# Mutations in a minibinder against the gamma subunit of propionyl-CoA carboxylase

Target sequence, from the propionyl-CoA carboxylase gamma subunit: MVRKFRVVVNGKEYIVEVEEIGNVRKKEPAEKPAKEVSQKTVQEIPKEEPKPVVLEREKSSDQEEKLVKAPMAGIVLKVLVKEGQKVNVGDKLLVFEAMKMENELQSEFSGTVKEILVKEGDNIETGQILMKIV

Starting sequence of the 94-residue binder: SNYYRRRVRRIRRELRRAMRRMRRIIMRMRARGAEVRIYELDGGAQAQGQAQGQGEDPDPEINRLTRQLLRALVRVTRLQEALEAAEAAVAANQ

A model of the two together, with the target as the first chain:
């Protein structure tokens, strides 16, 4: 089975292909699409309406918020902290399933959890804001 | 203790360690202000390509961490495949 990933770092894309040679019977090797014309993002616009419902009414504390973001796409299995809980760098915040494995997301920040934006069972995407720490 | 079950536990432990390393690399990149995203793409054309960059970041440390990340991703992926095979062997030998 061949697994293919797109890794984006500061807007630069890297394609990683992992071929499992021991498990893959050489189908037929004749076909290499020998081309990396990669920049062909077709014309299909995902008609998705980003709906920014700006409901601005909180203002409890104007401390600088630190945003905890998902490192990769997956599914939240368990949230290990609660709003109002104090955390330190390295503390476990939630468990999510990605790459067929349970992964523990650790905090990059010290502070207090201000808001948790995901729940168990939610799908998450790379870069998605999961919670805020102040 | 069963050979197949012990192999599953060993691979699972290695995979957990590899995932932690990959996450640490990502966190170090983000601590330096880099945006990092990883998507798995379906539909495997059979290519034995390799990582292919479109350019380099002006921060040399980000370039180094990127290379480490790509290697960690390959290792994690191979360990996941080994785990699936080991789990299948346990099921087949019950």
């Amino acid at each position: 089975m061949v697994r293919k990933f797109r890794v984006v770092v500061n807007g630069k894309e890297y394609i990683v292909e992992v071929e499992e040679i021991g498990n893959v019977r050489k189908k037929e090797p004749a076909e290499k699409p020998a081309k990396e014309v990669s920049q062909k993002t077709v014309q299909e616009i995902p008609k998705e309406e980003p709906k920014p419902v700006v409901l601005e009414r909180e203002k409890s504390s104007d401390q600088e918020e630190k945003l905890v973001k998902a490192p990769m796409a997956g599914i939240v299995l368990k949230v290990l902290v609660k709003e109002g809980q104090k955390v330190n760098v390295g503390d476990k915040l939630l468990v999510f399933e990605a790459m067929k494995m349970e992964n523990e997301l650790q905090s990059e920040f010290s502070g207090t959890v201000k808001e948790i934006l995901v729940k168990e069972g939610d799908n998450i995407e790379t870069g998605q804001i999961l919670m805020k720490i102040v | 203790s069963n050979y197949y079950r012990r192999r599953v536990r060993r691979i699972r432990r290695e995979l957990r360690r590899a995932m932690r390393r990959m996450r640490r690399i990502i966190m170090r990149m983000r601590a330096r202000g880099a945006e990092v995203r990883i998507y798995e793409l379906d539909g495997g054309a059979q290519a034995q390509g390799q990582a292919q960059g479109q350019g380099e970041d002006p921060d040399p440390e980000i370039n180094r961490l990127t290379r480490q990340l790509l290697r960690a991703l390959v290792r994690v992926t191979r360990l996941q495949e080994a785990l699936e095979a080991a789990e299948a062997a346990v099921a087949a030998n019950q």

The site consisted of target strands and neighbouring loops. The binder's strand paired with the target backbone at Lys4, Arg6 and Val8. Its first helix lay against target Pro71, Met72, Met99, Met101 and Asn103, while its second crossed target Phe5, Tyr14, Val16 and Val18.

All structures and changes in binding were computed, and none was measured. Each design was compared with its parent sequence, the best up to that point, and only improvements were carried forward.

## Alanine in place of Ile38 and glutamine in place of Glu81

Ile38, in the binder's strand, packed against target Val7 and hydrogen-bonded through its backbone to Thr126. Glu81, in the second helix, lay against the like-charged target Glu20. After both mutations, the binder showed a predicted loss in affinity. No reliable pose emerged, so contacts could not explain the loss, and neither mutation could be blamed alone.

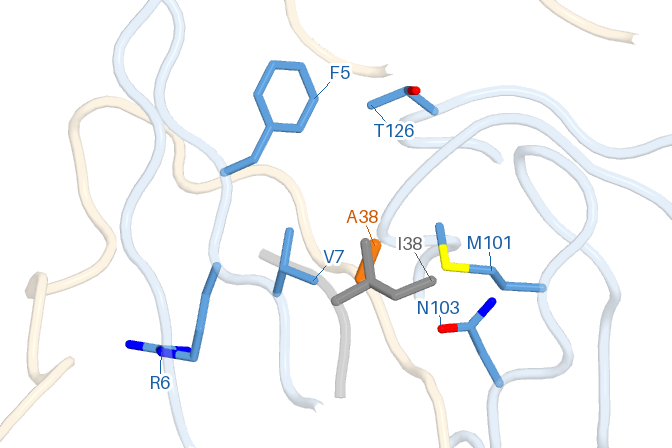
Alanine (orange) in place of Ile38 (gray), with target residues including Val7 and Thr126 in blue. Only one of the repeated predictions is pictured each time, with dashes for its possible hydrogen bonds; some don't hold up in repeat predictions, and the text doesn't count them.

## Proline in place of Asp42

Asp42, in the loop after the binder's strand, made no lasting contact with the target. The variant's predicted engagement remained steady. Proline also stayed clear, while binder Arg78 gained a contact with target Ile21 and binder Ile38 lost its bond to Thr126. The loop apparently tolerated a more rigid residue.

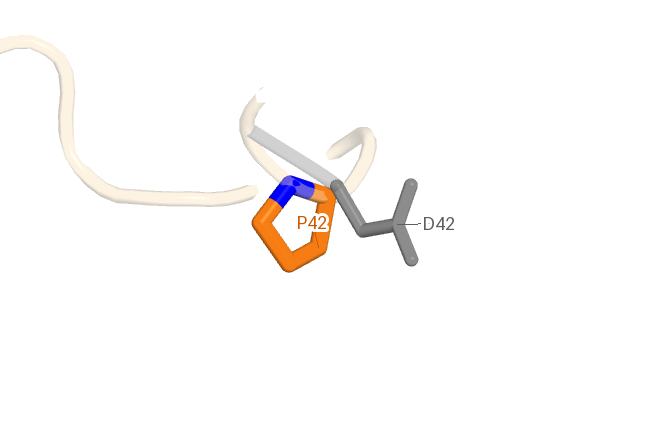
Proline in place of Asp42, with the parent overlaid on the new pose and no target residue near enough to draw.

## Isoleucine in place of Leu70

Leu70, in the second helix, rested on target Val7, Tyr14 and Val16. The variant's modelled grip neither tightened nor loosened. Isoleucine kept Tyr14 and Val16 but lost Val7, suggesting that a similar hydrophobic side chain covered enough of this surface.

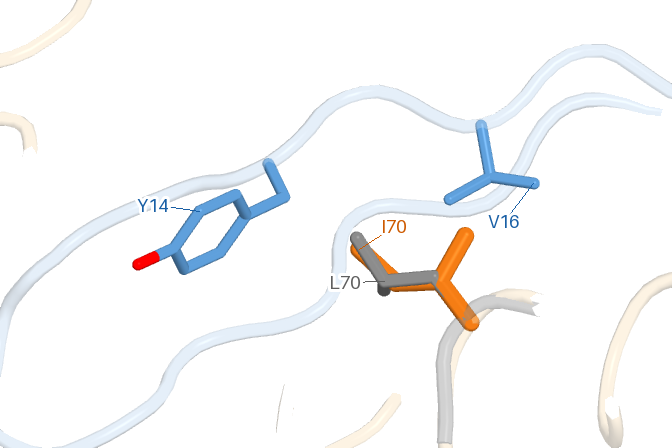
Isoleucine in place of Leu70 beside target Tyr14 and Val16, with the parent overlaid on the new pose.

## Histidine in place of Glu56

Glu56, in the binder's long loop, only grazed target Lys12. After the mutation, predicted affinity was on a par with that of the parent sequence. Histidine brushed target Lys12 and Tyr14, so the original negative charge had probably contributed little.

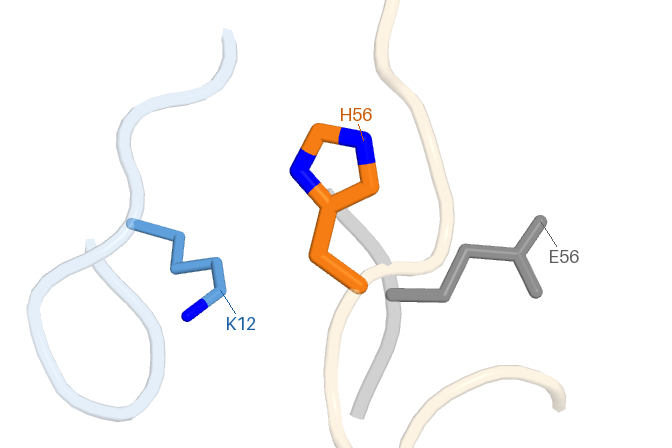
Histidine in place of Glu56, near target Lys12.

## Glutamine in place of Arg20 and phenylalanine in place of Glu81

Arg20, in the first helix, had no consistent partner, whereas binder Glu81 sat against target Glu20. The double variant's engagement was predicted to intensify, and it became the parent sequence.

The pose shifted, and Phe81 packed against target Met1, Val2, Arg3, Val18, Glu19 and Glu20, while binder Gln20 made no stable contact. Replacing a repelled charge with a broad aromatic surface was a plausible cause, although neither mutation was tested alone.

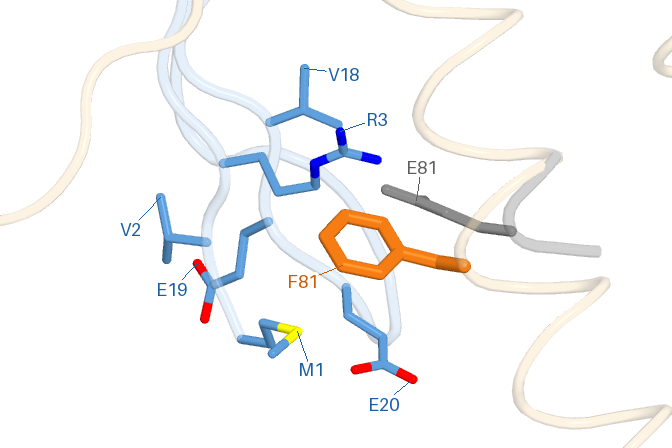
Phenylalanine in place of Glu81, among target Met1, Val2, Arg3, Val18, Glu19 and Glu20.

## Proline in place of Asp42 in the new parent sequence

Binder Asp42 still had no regular contact with the target. The variant's computed grip was about the same as that of the parent sequence. Proline again found no partner, though the pose moved and binder Phe81 lost target Val2. As before, this loop side chain seemed to matter little.

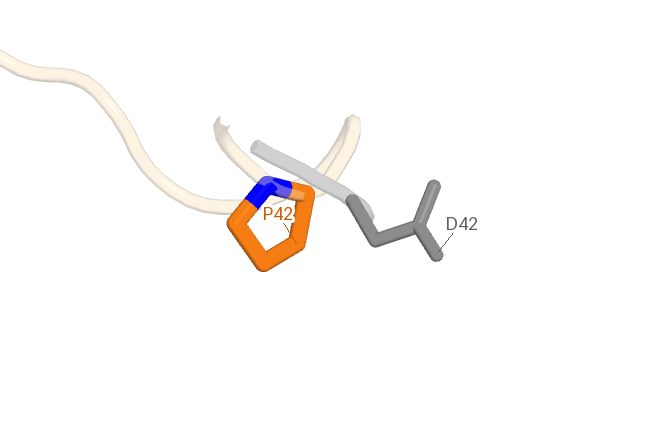
Proline in place of Asp42, with no target residue near enough to draw.

## Lysine in place of Arg37

Arg37, in the binder's strand, formed a backbone hydrogen bond with target Val8 and leaned on Thr126. After the mutation, the binder showed predicted parity in affinity with the parent sequence. In a shifted pose, lysine lost Thr126 but kept the backbone bond, which was probably the more important interaction.

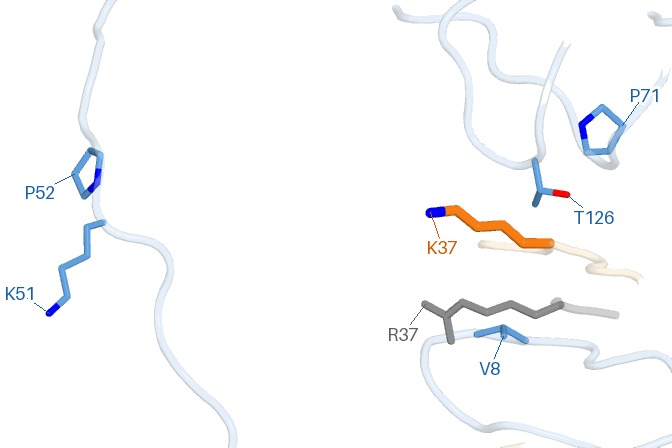
Lysine in place of Arg37, with target residues including Val8 and Thr126.

## Leucine in place of Arg30

Arg30, late in the first helix, hydrogen-bonded to the backbone of target Ala70. The variant's predicted engagement intensified greatly, and the mutation was carried forward.

The pose shifted and leucine settled against target Thr126 and Gly127. Binder Met19 gained target Met101, while binder Gln80 lost its packing against Met99. A compact nonpolar residue may have fitted this loop better than arginine, whose charge is costly to withdraw from water.

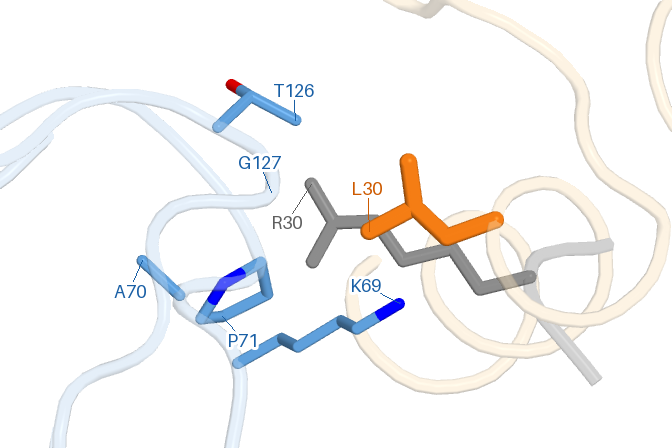
Leucine in place of Arg30, with target Lys69, Ala70, Pro71, Thr126 and Gly127.

## Phenylalanine in place of Thr77

Thr77, in the second helix, nestled against target Arg3, Phe5 and Val18. The variant's modelled grip loosened sharply. Phenylalanine kept those neighbours and added target Met99, but binder Met19 lost Met101. The ring was probably too large for a space that threonine already filled.

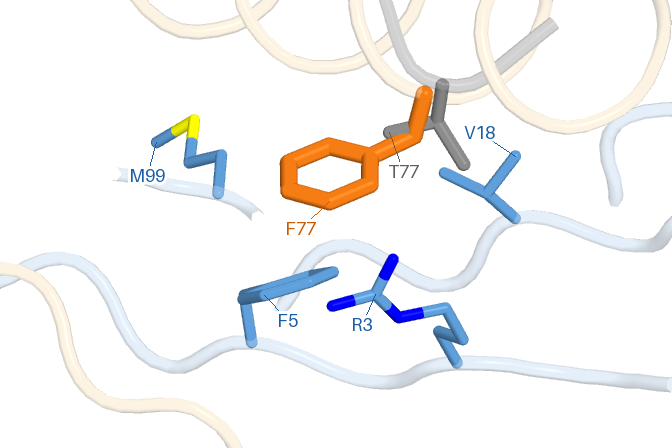
Phenylalanine in place of Thr77, with target Arg3, Phe5, Val18 and Met99.

## Leucine in place of Gln80

Gln80, one helical turn further on, hydrogen-bonded to target Arg3 and the backbone of Met99. After the mutation, predicted affinity fell below that of the parent sequence. Leucine packed against Met99 but could form neither bond. Binder Met19 and Met27 also lost target Met101 and Pro71, respectively. Nonpolar contact apparently did not compensate for the amide's hydrogen bonds.

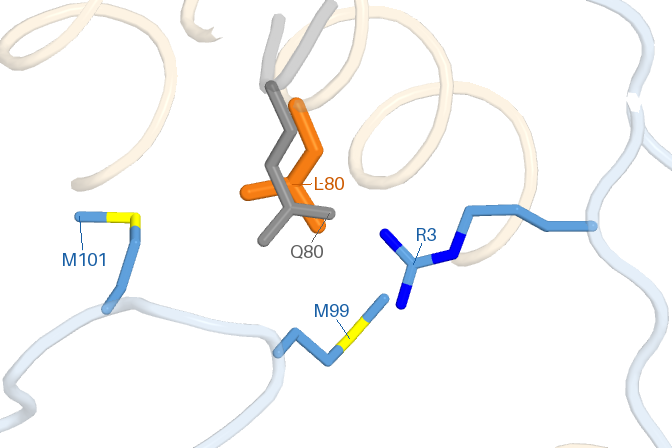
Leucine in place of Gln80, with target Arg3, Met99 and Met101.

## Methionine in place of Gly49

Gly49, in the long loop, made only glancing contact with target Pro29. The variant's computed engagement held steady. Methionine skimmed target Glu13, and binder Phe81 lost Val2. The added side chain seemed to find no pocket to occupy.

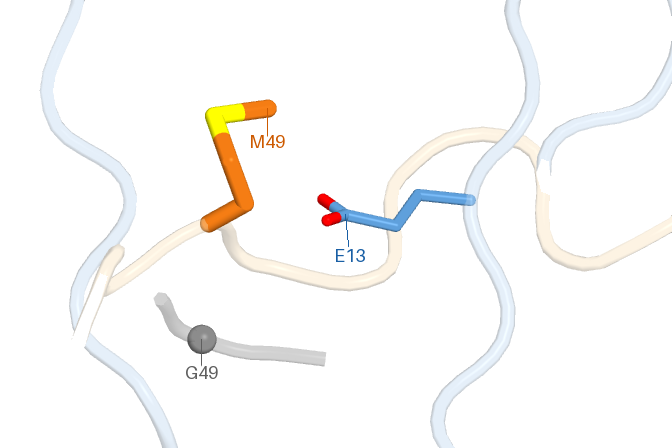
Methionine in place of Gly49 near target Glu13, with the parent overlaid on the new pose.

## Serine in place of Arg78

Arg78, in the second helix, lay against target Gly22 and Val24 and hydrogen-bonded to the Gly22 backbone. The variant's predicted grip was neither tighter nor looser. Serine gave up these contacts and scarcely reached target Val18, suggesting that these peripheral interactions were dispensable.

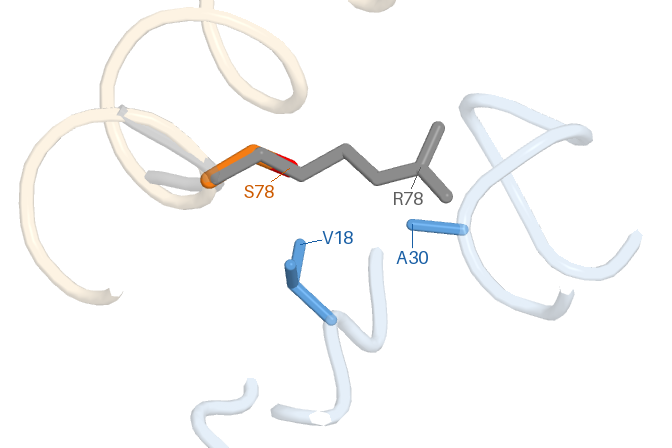
Serine in place of Arg78 near target Val18 and Ala30, with the parent overlaid on the new pose.

## Tyrosine in place of Val76

Val76, in the second helix, touched target Met99 only lightly. After the mutation, the binder showed a computed loss in affinity. Tyrosine packed against target Met99 and Met101, while binder Met19 exchanged Met101 for Asn103. The ring may have displaced Met19 from a more favorable position.

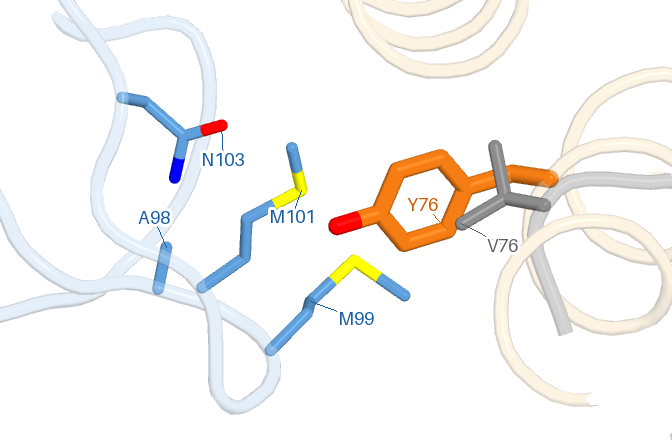
Tyrosine in place of Val76, with target Ala98, Met99, Met101 and Asn103.

## Tyrosine in place of Met19

Met19, in the first helix, sat among target Met72, Met99 and Met101. The variant's predicted engagement faded markedly. Tyrosine retained those partners and added packing and a hydrogen bond with target Asn103, so the contacts alone did not explain the loss. A rigid ring with a polar tip may have suited this cluster less well than flexible, nonpolar methionine.

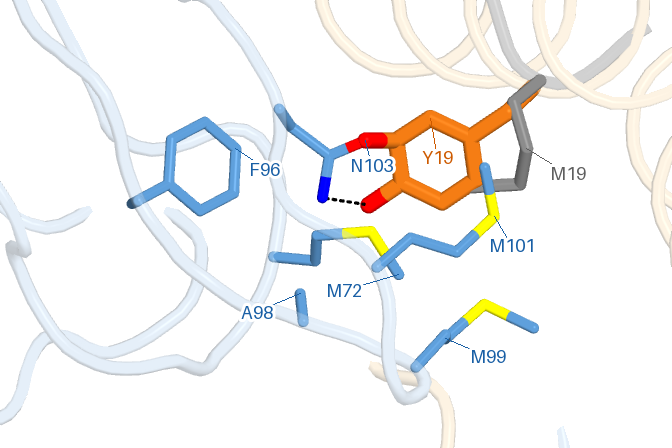
Tyrosine in place of Met19 near target Met72, Met99, Met101 and Asn103, with the parent overlaid on the new pose.

## Methionine in place of Arg23

Arg23, in the first helix, rested on target Pro71 and Met72 and hydrogen-bonded to the Glu104 backbone. The variant's modelled grip tightened substantially, and it became the parent sequence.

Methionine packed against target Pro71, Phe96 and Asn103, and binder Gln20 now bonded to the Glu104 backbone. The mutation probably removed a charge from largely nonpolar surroundings while a neighbour preserved the polar link.

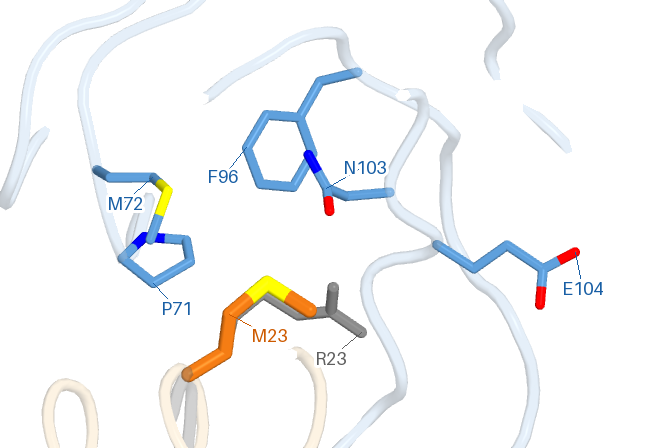
Methionine in place of Arg23 near target Pro71, Phe96, Asn103 and Glu104, with the parent overlaid on the new pose.

## Tyrosine in place of Met27

Met27, in the first helix, contacted target Pro71 and Glu108. After the mutation, predicted affinity roughly matched that of the parent sequence. The pose shifted, and tyrosine kept both contacts while packing against target Lys69 and hydrogen-bonding to its backbone. There appeared to be room for a ring here, but little benefit from it.

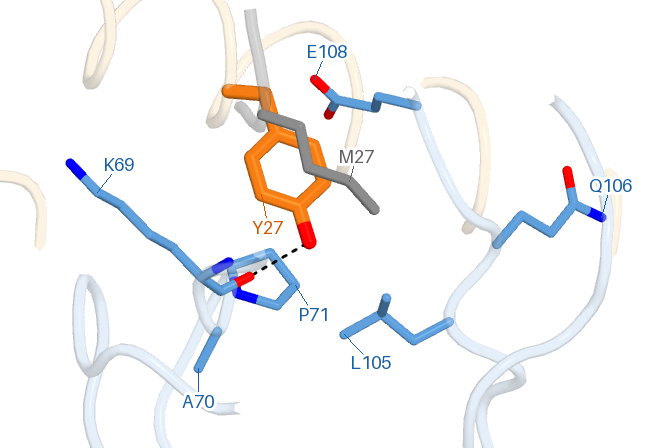
Tyrosine in place of Met27, with target residues including Lys69, Pro71 and Glu108.

## Arginine in place of Met19 and glutamate in place of Met29

In the first helix, Met19 packed against target Met99 and Met101, and Met29 against target Val9. The double variant's engagement was predicted to fade steeply.

Arg19 kept Met101 and bonded to the backbone of target Glu102, while Glu29 hardly reached Val9. Binder Met23, Val36 and Ile38 gained packing, but binder Leu15 lost target Met101, Glu40 its salt bridge to target Lys100, and Gln80 its bond to target Met99. Placing charges against nonpolar surfaces was the likely cost, though the share of each mutation was unresolved.

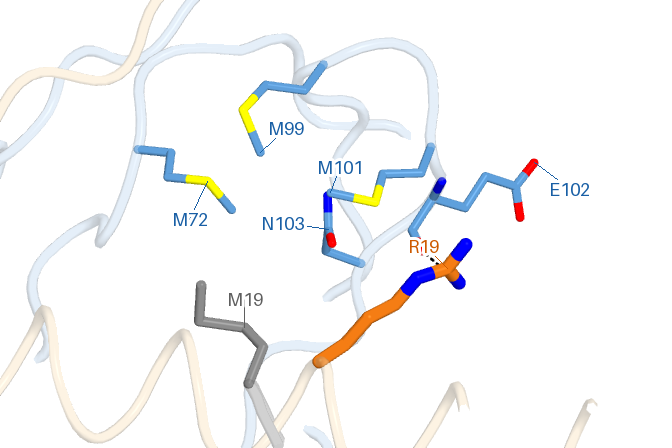
Arginine in place of Met19, with target residues including Met99, Met101 and Glu102.

## The final design and what the target favored

The best design carried glutamine in place of Arg20, methionine in place of Arg23, leucine in place of Arg30 and phenylalanine in place of Glu81. It was predicted to bind far better than the starting sequence, and its interface was modelled with confidence.

Final sequence: SNYYRRRVRRIRRELRRAMQRMMRIIMRMLARGAEVRIYELDGGAQAQGQAQGQGEDPDPEINRLTRQLLRALVRVTRLQFALEAAEAAVAANQ

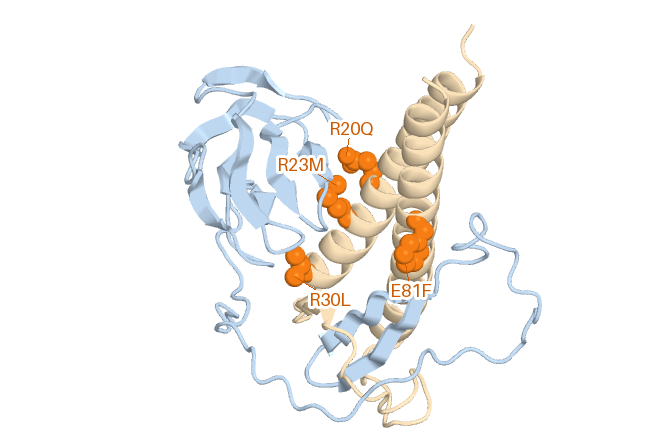
The final complex, with the target in pale blue, the binder in pale orange and side chains that differ from the start as orange spheres.

The modelled interface rested on backbone pairing by binder Arg37, Tyr39 and Leu41, flanked by hydrophobic helix faces that included Leu15, Met22, Ile26, Leu70, Leu73 and Val74. Of these, only Arg37 and Leu70 were varied, and both tolerated a similar residue.

On the first helix, the predictions favored nonpolar, non-aromatic side chains: Met19 against target Met99 and Met101, Met23 against target Pro71 and Phe96, and Leu30 against target Thr126 and Gly127. On the second, they favored compact residues at 76 and 77 and a hydrogen-bonding glutamine at 80. They also favored phenylalanine over an acid at 81, beside target Glu20, at least together with binder Gln20.

The predictions argued against the aromatic rings tried at binder positions 19, 76 and 77, against charging 19 and 29 together, and against losing the polar group at 80. Mutations at loop positions 42, 49 and 56, or at helix positions 27 and 78, made little predicted difference. Overall, the predictions favored side chains that matched the size and polarity of their site over those that merely added contacts.